Reshaping a minibinder against an acyl-CoA dehydrogenase family protein

The starting design is a 65-residue minibinder that lays two helices across a largely helical face of its target, an acyl-CoA dehydrogenase family protein.

Target sequence: MRTFDISRTVLGAAATGVARAAYEYARDHARERQQFGKPVIEHQAVAFRLADMRTRVEQARLMTWRAAKRLDAGLDATAEAAMAKLTASETAAHCTWAAVQTLGGSGYSREFPVEQWMRDAKLEEPEEGTSDIMRLLIARSM

Starting design: MLEELREAVEIAEKMIDKLEERIKDKNGSPEFARYYGGRIRELEEILEFVKRKLKKEEEKEKAKE

Co-folded model of the target and the binder:
């Protein structure tokens, strides 16, 4: 029977990239923009949001490469590939939303609307099963 | 395995091509190019892995001949 473990691992990497790009953009913006007399990143609410995004990006990357390493070793990776895609897809959605929140009411940059870039990135993801299908695959391994 | 690896290479390459078209499509700012470039970098890392695995599996098939 044909499997999708390898393609799901690739999709995990793609979604991790969406999340990382959103995080890095928000981080760089928060370092440069001033609010209340200091860089935005120095406000605790912003710093904690960025820290959560960074943590989730690392989690998604680690899950993706765990699946890749199992595939390289010739081991069954159905659950791991599903977990990678699930984690990375949800992290991409979270980091996109959190980045827009970090940019604070400037949702329309003078050069490009950042919110639209990030929404467009989500719509560009190929479909190799929904998040609920990934949960079903994981549940089968329980 | 070989068929699944070849399909994964095609998926990753197609996704990279689309992102590169996004960079070329617009009078984008350097931030726009940097954002899409960051997404491409993650895909390039996994594509390199998949290509190495494909090459190893192709060599195994030749050794069985």
């Amino acid at each position: 029977m044909r499997t999708f473990d390898i393609s799901r691992t690739v999709l995990g990497a793609a979604a991790t990239g969406v999340a990382r790009a959103a995080y890095e953009y928000a981080r760089d913006h928060a370092r440069e923009r001033q609010q209340f007399g200091k860089p935005v990143i120095e406000h605790q609410a912003v710093a904690f949001r960025l820290a959560d995004m960074r943590t989730r990006v690392e989690q998604a990357r680690l899950m993706t490469w765990r699946a890749a390493k199992r595939l390289d070793a010739g081991l069954d990776a159905t659950a791991e590939a599903a977990m990678a895609k699930l984690t990375a897809s949800e992290t991409a959605a979270h980091c996109t939303w959190a980045a827009v929140q970090t940019l604070g009411g400037s949702g329309y940059s003078r050069e490009f609307p950042v919110e639209q870039w990030m929404r467009d990135a989500k719509l560009e993801e190929p479909e190799e099963g929904t998040s609920d299908i990934m949960r079903l695959l994981i549940a089968r391994s329980m | 395995m070989l068929e699944e690896l070849r399909e994964a290479v095609e998926i990753a390459e197609k996704m990279i091509d689309k992102l590169e078209e996004r960079i070329k499509d617009k009078n984008g700012s350097p931030e726009f190019a940097r954002y899409y470039g960051g997404r491409i970098r993650e895909l390039e890392e996994i594509l390199e892995f998949v290509k190495r695995k494909l090459k190893k599996e192709e060599e195994k098939e030749k050794a069985k001949e």

On the binder's first helix, Leu5 and Ala8 rest against target Ile6, and Arg22 pairs with target Glu124. Its second helix sets Tyr35 against target Trp117, forms salt bridges through Arg39 and Glu42, and covers target Trp65 with Ile46 and Phe49.

Every structure and binding outcome here is a computational prediction, not a measurement. Each candidate makes swaps in the working design, the best so far. Residues belong to the binder unless marked as the target's.

1. Do Arg39Asp and Glu45Ala help or harm binding? Prediction: They harm it greatly. Arg39 had paired with target Glu124, and Glu45 with target Arg61. No reliable binding pose remains, plausibly because both salt bridges go and aspartate brings negative charge toward an acidic patch.

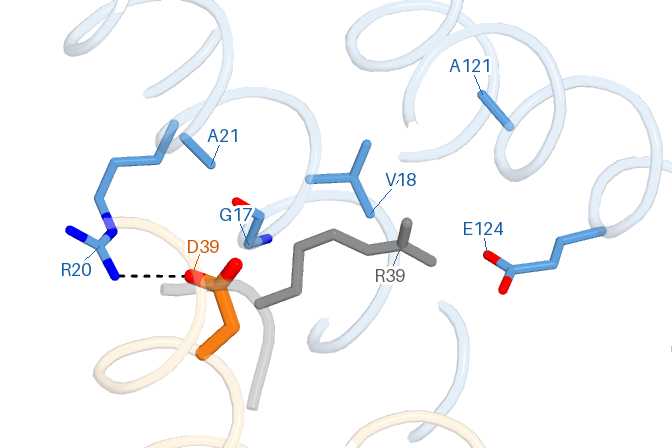
Arg39Asp near target Gly17, Val18 and Glu124, with the old side chain gray, the new one orange and target residues blue. Each close-up shows one of several predicted models, with close polar atoms joined by dashes; only those that persist from model to model count as bonds in the text.

2. Is the Phe32Ile, Arg41Trp and Phe49Gly candidate worth synthesizing for tighter binding? Prediction: No, it probably binds far worse. It cannot be placed with confidence. Phe32 had touched target Trp117, while Phe49 covered target Trp65, Ala68 and Asp72. Glycine removes that cover and may loosen the helix, though no swap is tested alone.

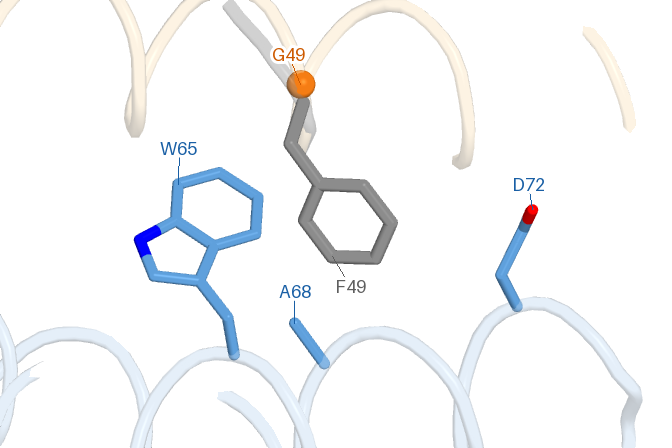
Phe49Gly, overlaid on the earlier pose, beside target Trp65, Ala68 and Asp72.

3. If the working design acquires Met15Lys and Phe32Leu, which way does binding move? Prediction: Upward, most likely. Lys15 gives up methionine's contact with target Leu11, keeps target Ala14, and bridges to target Glu124 and Glu127. Residue 32 moves from target Trp117 to Pro113, while binder Arg22 and Arg39 gain salt bridges to target Asp120. Positive charge seems to suit this acidic patch. Both swaps carry forward.

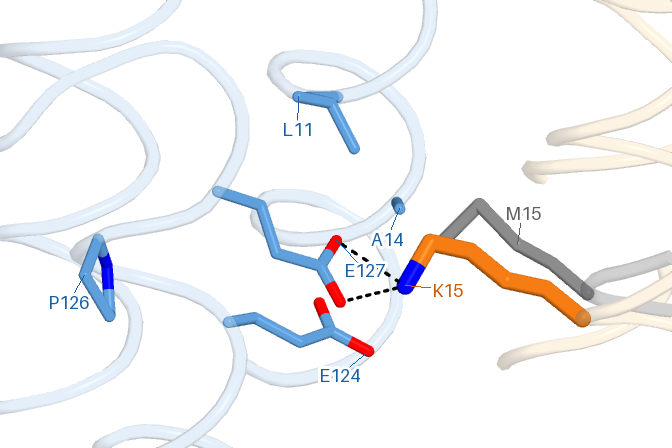
Met15Lys among target Leu11, Ala14, Glu124 and Glu127.

4. Is the Glu3Tyr and Ile11Asn candidate a stronger or weaker binder than the working design? Prediction: Weaker. Glu3 and Ile11 only grazed the target, and their replacements make no lasting contact. Neighboring Glu7, Ala8 and Lys15 each lose an interaction, suggesting that the first helix sits less snugly.

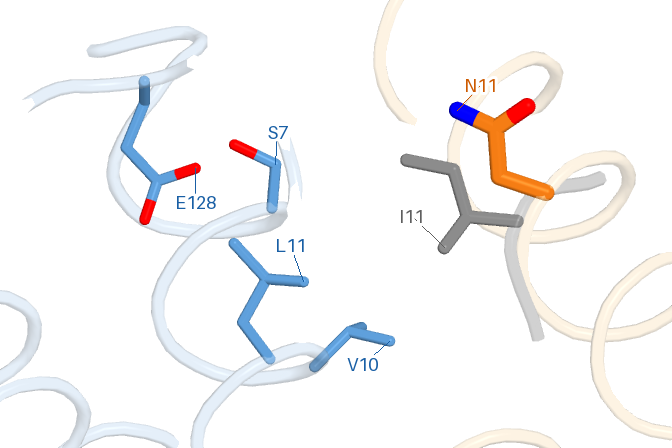
Ile11Asn near target Ser7, Val10, Leu11 and Glu128.

5. Do Ile11Arg, Glu42Tyr and Phe49Glu help or harm? Prediction: They do great harm. No dependable pose emerges. Tyrosine cannot replace Glu42's salt bridges to target Arg20 and Arg61, and glutamate puts an acid where Phe49 lay against target Trp65 and Asp72. Either could matter, as could the new charge at position 11.

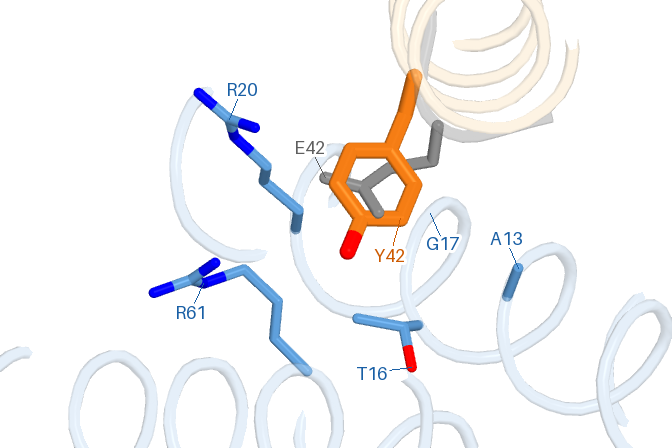
Glu42Tyr beside target Thr16, Arg20 and Arg61.

6. Would Ala8Val with Arg41Leu be worth making for a tighter hold? Prediction: No, it probably binds much worse. Val8 reaches beyond target Ile6 to Ser7 and Val10, while binder residue 41 stays peripheral. However, Glu7 loses its bridge to target Arg2, and Lys15 its bridge to target Glu124. Extra bulk may wedge the first helix away.

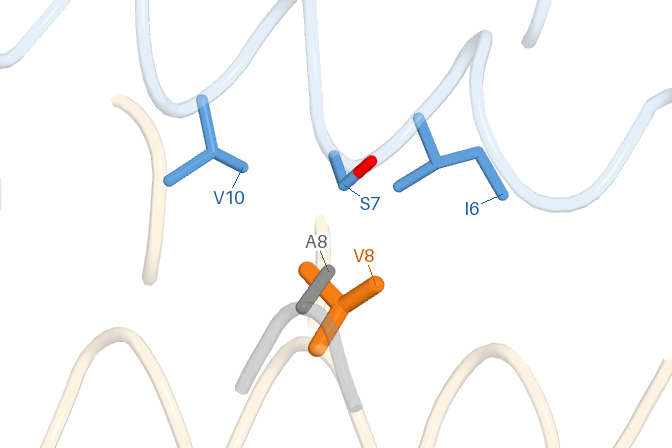
Ala8Val against target Ile6, Ser7 and Val10.

7. Where would Ser29Ala and Gly37Thr take binding? Prediction: Probably nowhere. Ala29, in the loop, gains a contact with target Pro113, while residue 37 still makes none. Nearby gains and losses appear to balance, and the working design stays as it is.

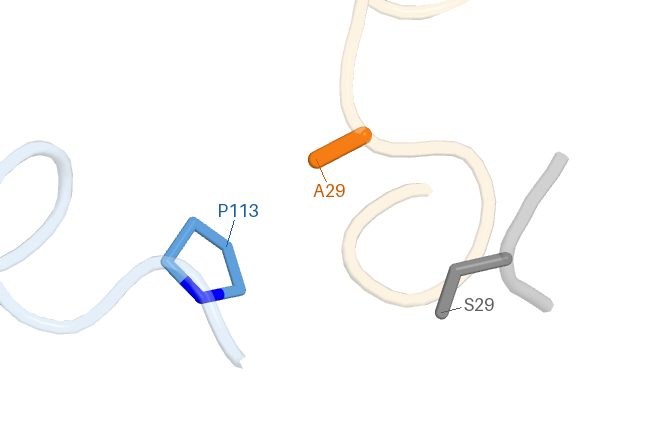
Ser29Ala near target Pro113, with the old binder overlaid on the new pose.

8. Is the binder stronger or weaker with Lys15Met, Leu32Trp and Ile46Met? Prediction: Far weaker. It finds no convincing position. Met15 cannot keep lysine's bridges to target Glu124 and Glu127, and Trp32 may crowd target Pro113. Any part played by replacing Ile46, which lay against target Val10, Ala13 and Trp65, is unresolved.

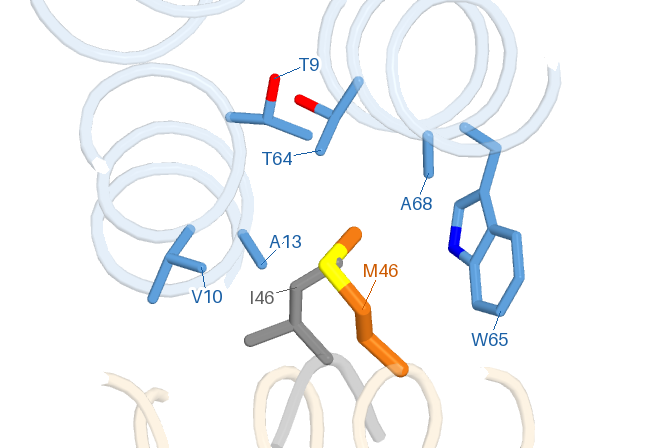
Ile46Met among target Val10, Ala13 and Trp65.

9. Do Arg22Asp, Ile46Tyr and Val50Trp help or hurt? Prediction: They hurt badly. Asp22 loses the bridge to target Asp120. Tyr46 hydrogen-bonds to target Trp65, and Trp50 moves from target Ile6 to Thr9 and Val10. The pose shifts, taking Leu5 and Ala8 off target Ile6, perhaps because the large rings need too much room.

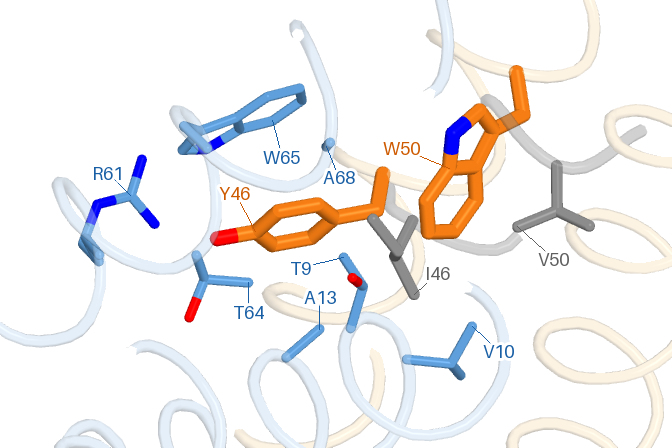
Ile46Tyr and Val50Trp near target Thr9, Val10, Ala13 and Trp65.

10. For tighter binding, is Arg41Glu with Ile46Met worth synthesizing? Prediction: Probably not; binding looks unchanged. Glu41 gains a bridge to target Arg20, and Met46 keeps isoleucine's contacts while adding target Thr9 and Ala68. Flexible methionine seems to fit, but added contacts need not bring a benefit. Neither swap is kept.

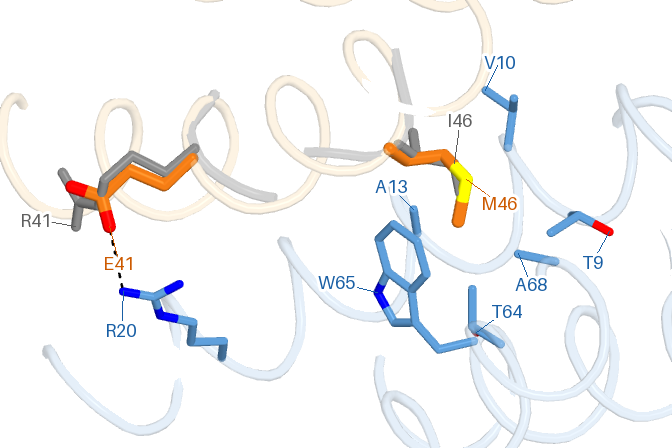
Ile46Met and Arg41Glu with target Thr9, Arg20, Trp65 and Ala68.

11. With Glu4Leu and Glu42Ser added, which way does binding go? Prediction: Sharply downward, most likely. Leu4 still touches target Thr3 but loses the hydrogen bond. Ser42 offers only a hydrogen bond to target Arg20, where glutamate bridged target Arg20 and Arg61. Short, neutral serine seems a poor match for these arginines, though the swaps are not separated.

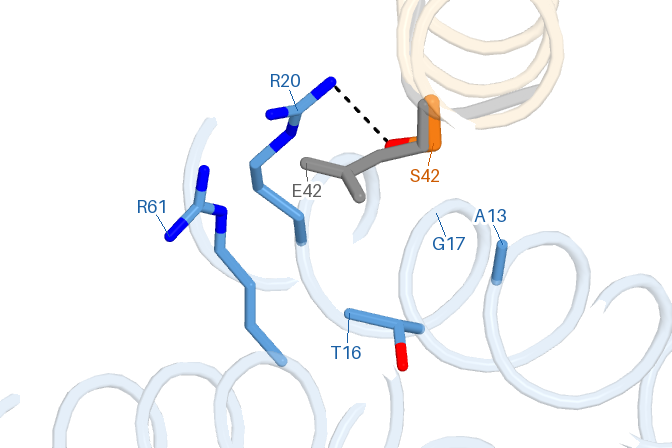
Glu42Ser near target Arg20 and Arg61.

12. Do Glu7Tyr, Ala8Ile and Arg34Lys make a stronger or weaker binder? Prediction: Much weaker. Tyr7 loses the bridge to target Arg2, although Lys34 gains one to target Asp28. Ile8 adds target Ser7 to its contacts, while Lys15 leaves target Ala14. This echoes Ala8Val and again suggests limited room at position 8.

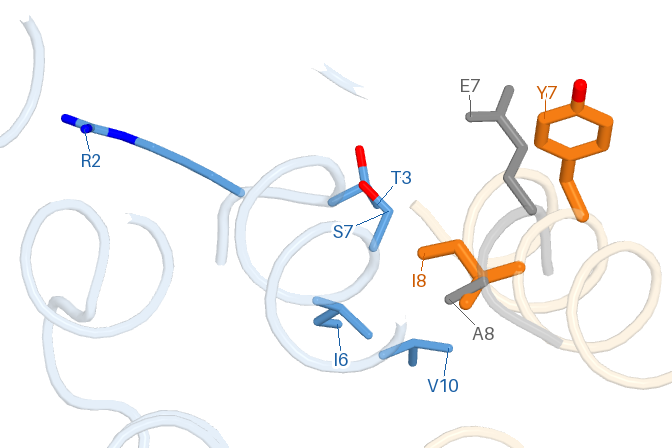
Ala8Ile and Glu7Tyr beside target Arg2, Ile6 and Ser7.

13. Are Met1Gln and Lys53Ala helpful or harmful to binding? Prediction: Harmful. Residue 1 only skims the target in either form. Lys53 had lain against target Leu71 and Asp72, hydrogen-bonding to the former's backbone. Alanine cannot make that bond, which may loosen this end of the helix.

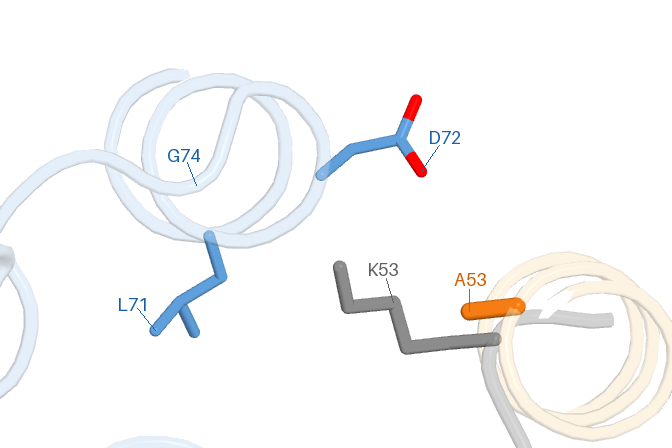
Lys53Ala near target Leu71 and Asp72.

14. Does Ala12Leu with Glu31Thr merit synthesis as a tighter binder? Prediction: No, it probably binds worse. Leu12 makes fuller contact with target Val10, and Thr31 stays against target Tyr25. Yet Ala8 leaves target Ile6, and Arg39 loses its bridge to target Glu124. Bulk on the first helix may again disturb the fit.

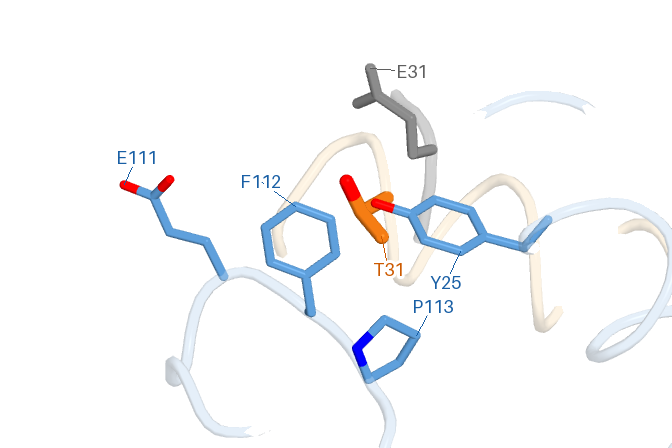
Glu31Thr near target Tyr25, Phe112 and Pro113.

15. If the working design takes on Leu32Phe, Arg41Ala and Glu45Asp, how does binding move? Prediction: It probably stays flat. Phe32 meets target Pro113 as leucine does, and residue 41 remains marginal. Asp45 loses the bridge to target Arg61, suggesting that this pairing is dispensable. The swaps are not adopted.

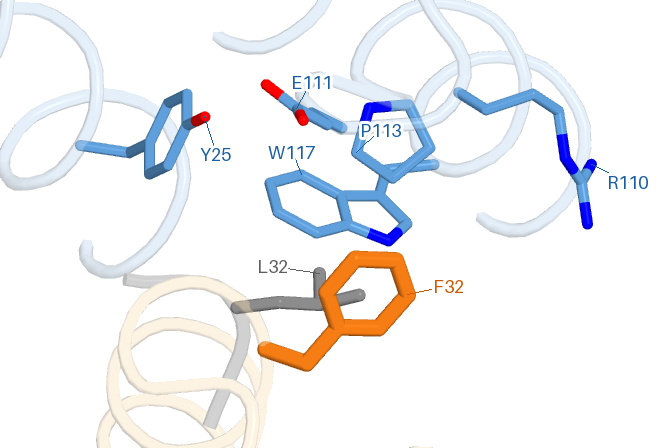
Leu32Phe among target Tyr25, Pro113 and Trp117.

16. Is the Glu7His, Ser29Ala and Glu45Pro candidate stronger or weaker than the working design? Prediction: Stronger. His7 trades the bridge to target Arg2 for a hydrogen bond and close contact with target Glu128, which binder Ile11 now also meets. Ala29 makes no steady contact, and Pro45 gives up target Arg61. The new hold on target Glu128 may explain the gain, but no candidate isolates it. Proline usually strains a helix, and the contacts do not explain its tolerance here. All three swaps carry forward.

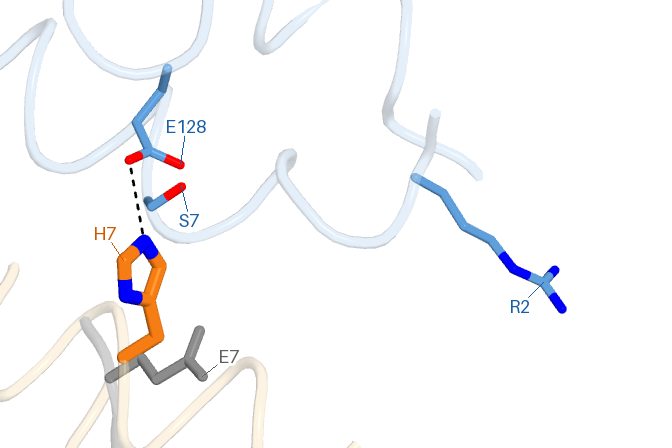
Glu7His with target Arg2, Ser7 and Glu128.

17. Do Arg34Ala, Tyr35Asp and Lys53Arg help or harm binding? Prediction: They harm it. Ala34 loses a bridge to target Asp28. Asp35 still touches target Trp117, but forfeits tyrosine's contacts with target Glu24, Tyr25 and Asp28, and target Glu24 may repel it. Arg53 keeps the bond to target Leu71's backbone, so it seems the least likely cause.

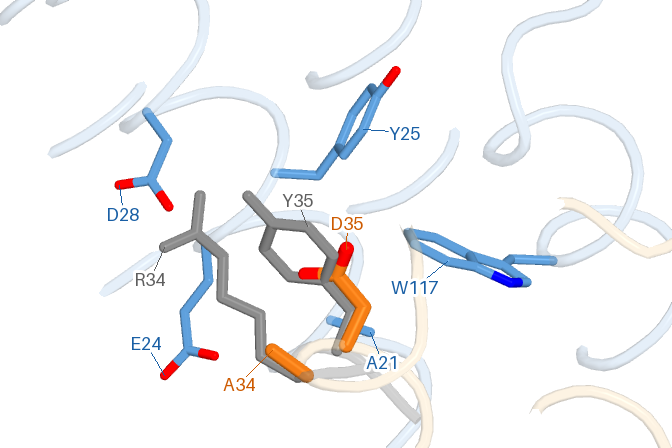
Tyr35Asp and Arg34Ala near target Glu24, Tyr25, Asp28 and Trp117.

The best design overall is candidate 16, carrying Glu7His, Met15Lys, Ser29Ala, Phe32Leu and Glu45Pro. Its interface is modelled with confidence, and it is predicted to bind far better than the start.

Final design: MLEELRHAVEIAEKKIDKLEERIKDKNGAPELARYYGGRIRELEPILEFVKRKLKKEEEKEKAKE

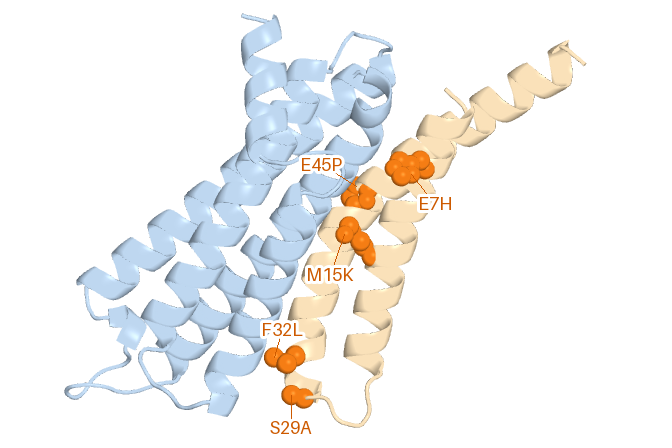
The final complex, with the target pale blue, the binder pale orange and side chains changed from the start as orange spheres.

The predictions favor matching the target's charged patches: positive Lys15, Arg22 and Arg39 toward target Asp120, Glu124 and Glu127, and negative binder Glu42 toward target Arg20 and Arg61. Around the edges, they favor His7 at target Glu128, Arg34 at target Asp28, and a long hydrogen-bond donor at position 53 for target Leu71's backbone.

For packing, they favor Tyr35 against target Tyr25 and Trp117, leucine or phenylalanine at binder position 32, isoleucine or methionine at 46, and an aromatic ring at 49. Leu5, Ala8 and Val50 gather around target Ile6, while binder positions 41 and 45 appear more forgiving.

The predictions argue against added bulk at binder positions 8 and 12, large rings at 46 and 50, acids at 22, 35, 39 and 49, and removing the charge at 42. Because every candidate combines swaps, each of these preferences remains an inference.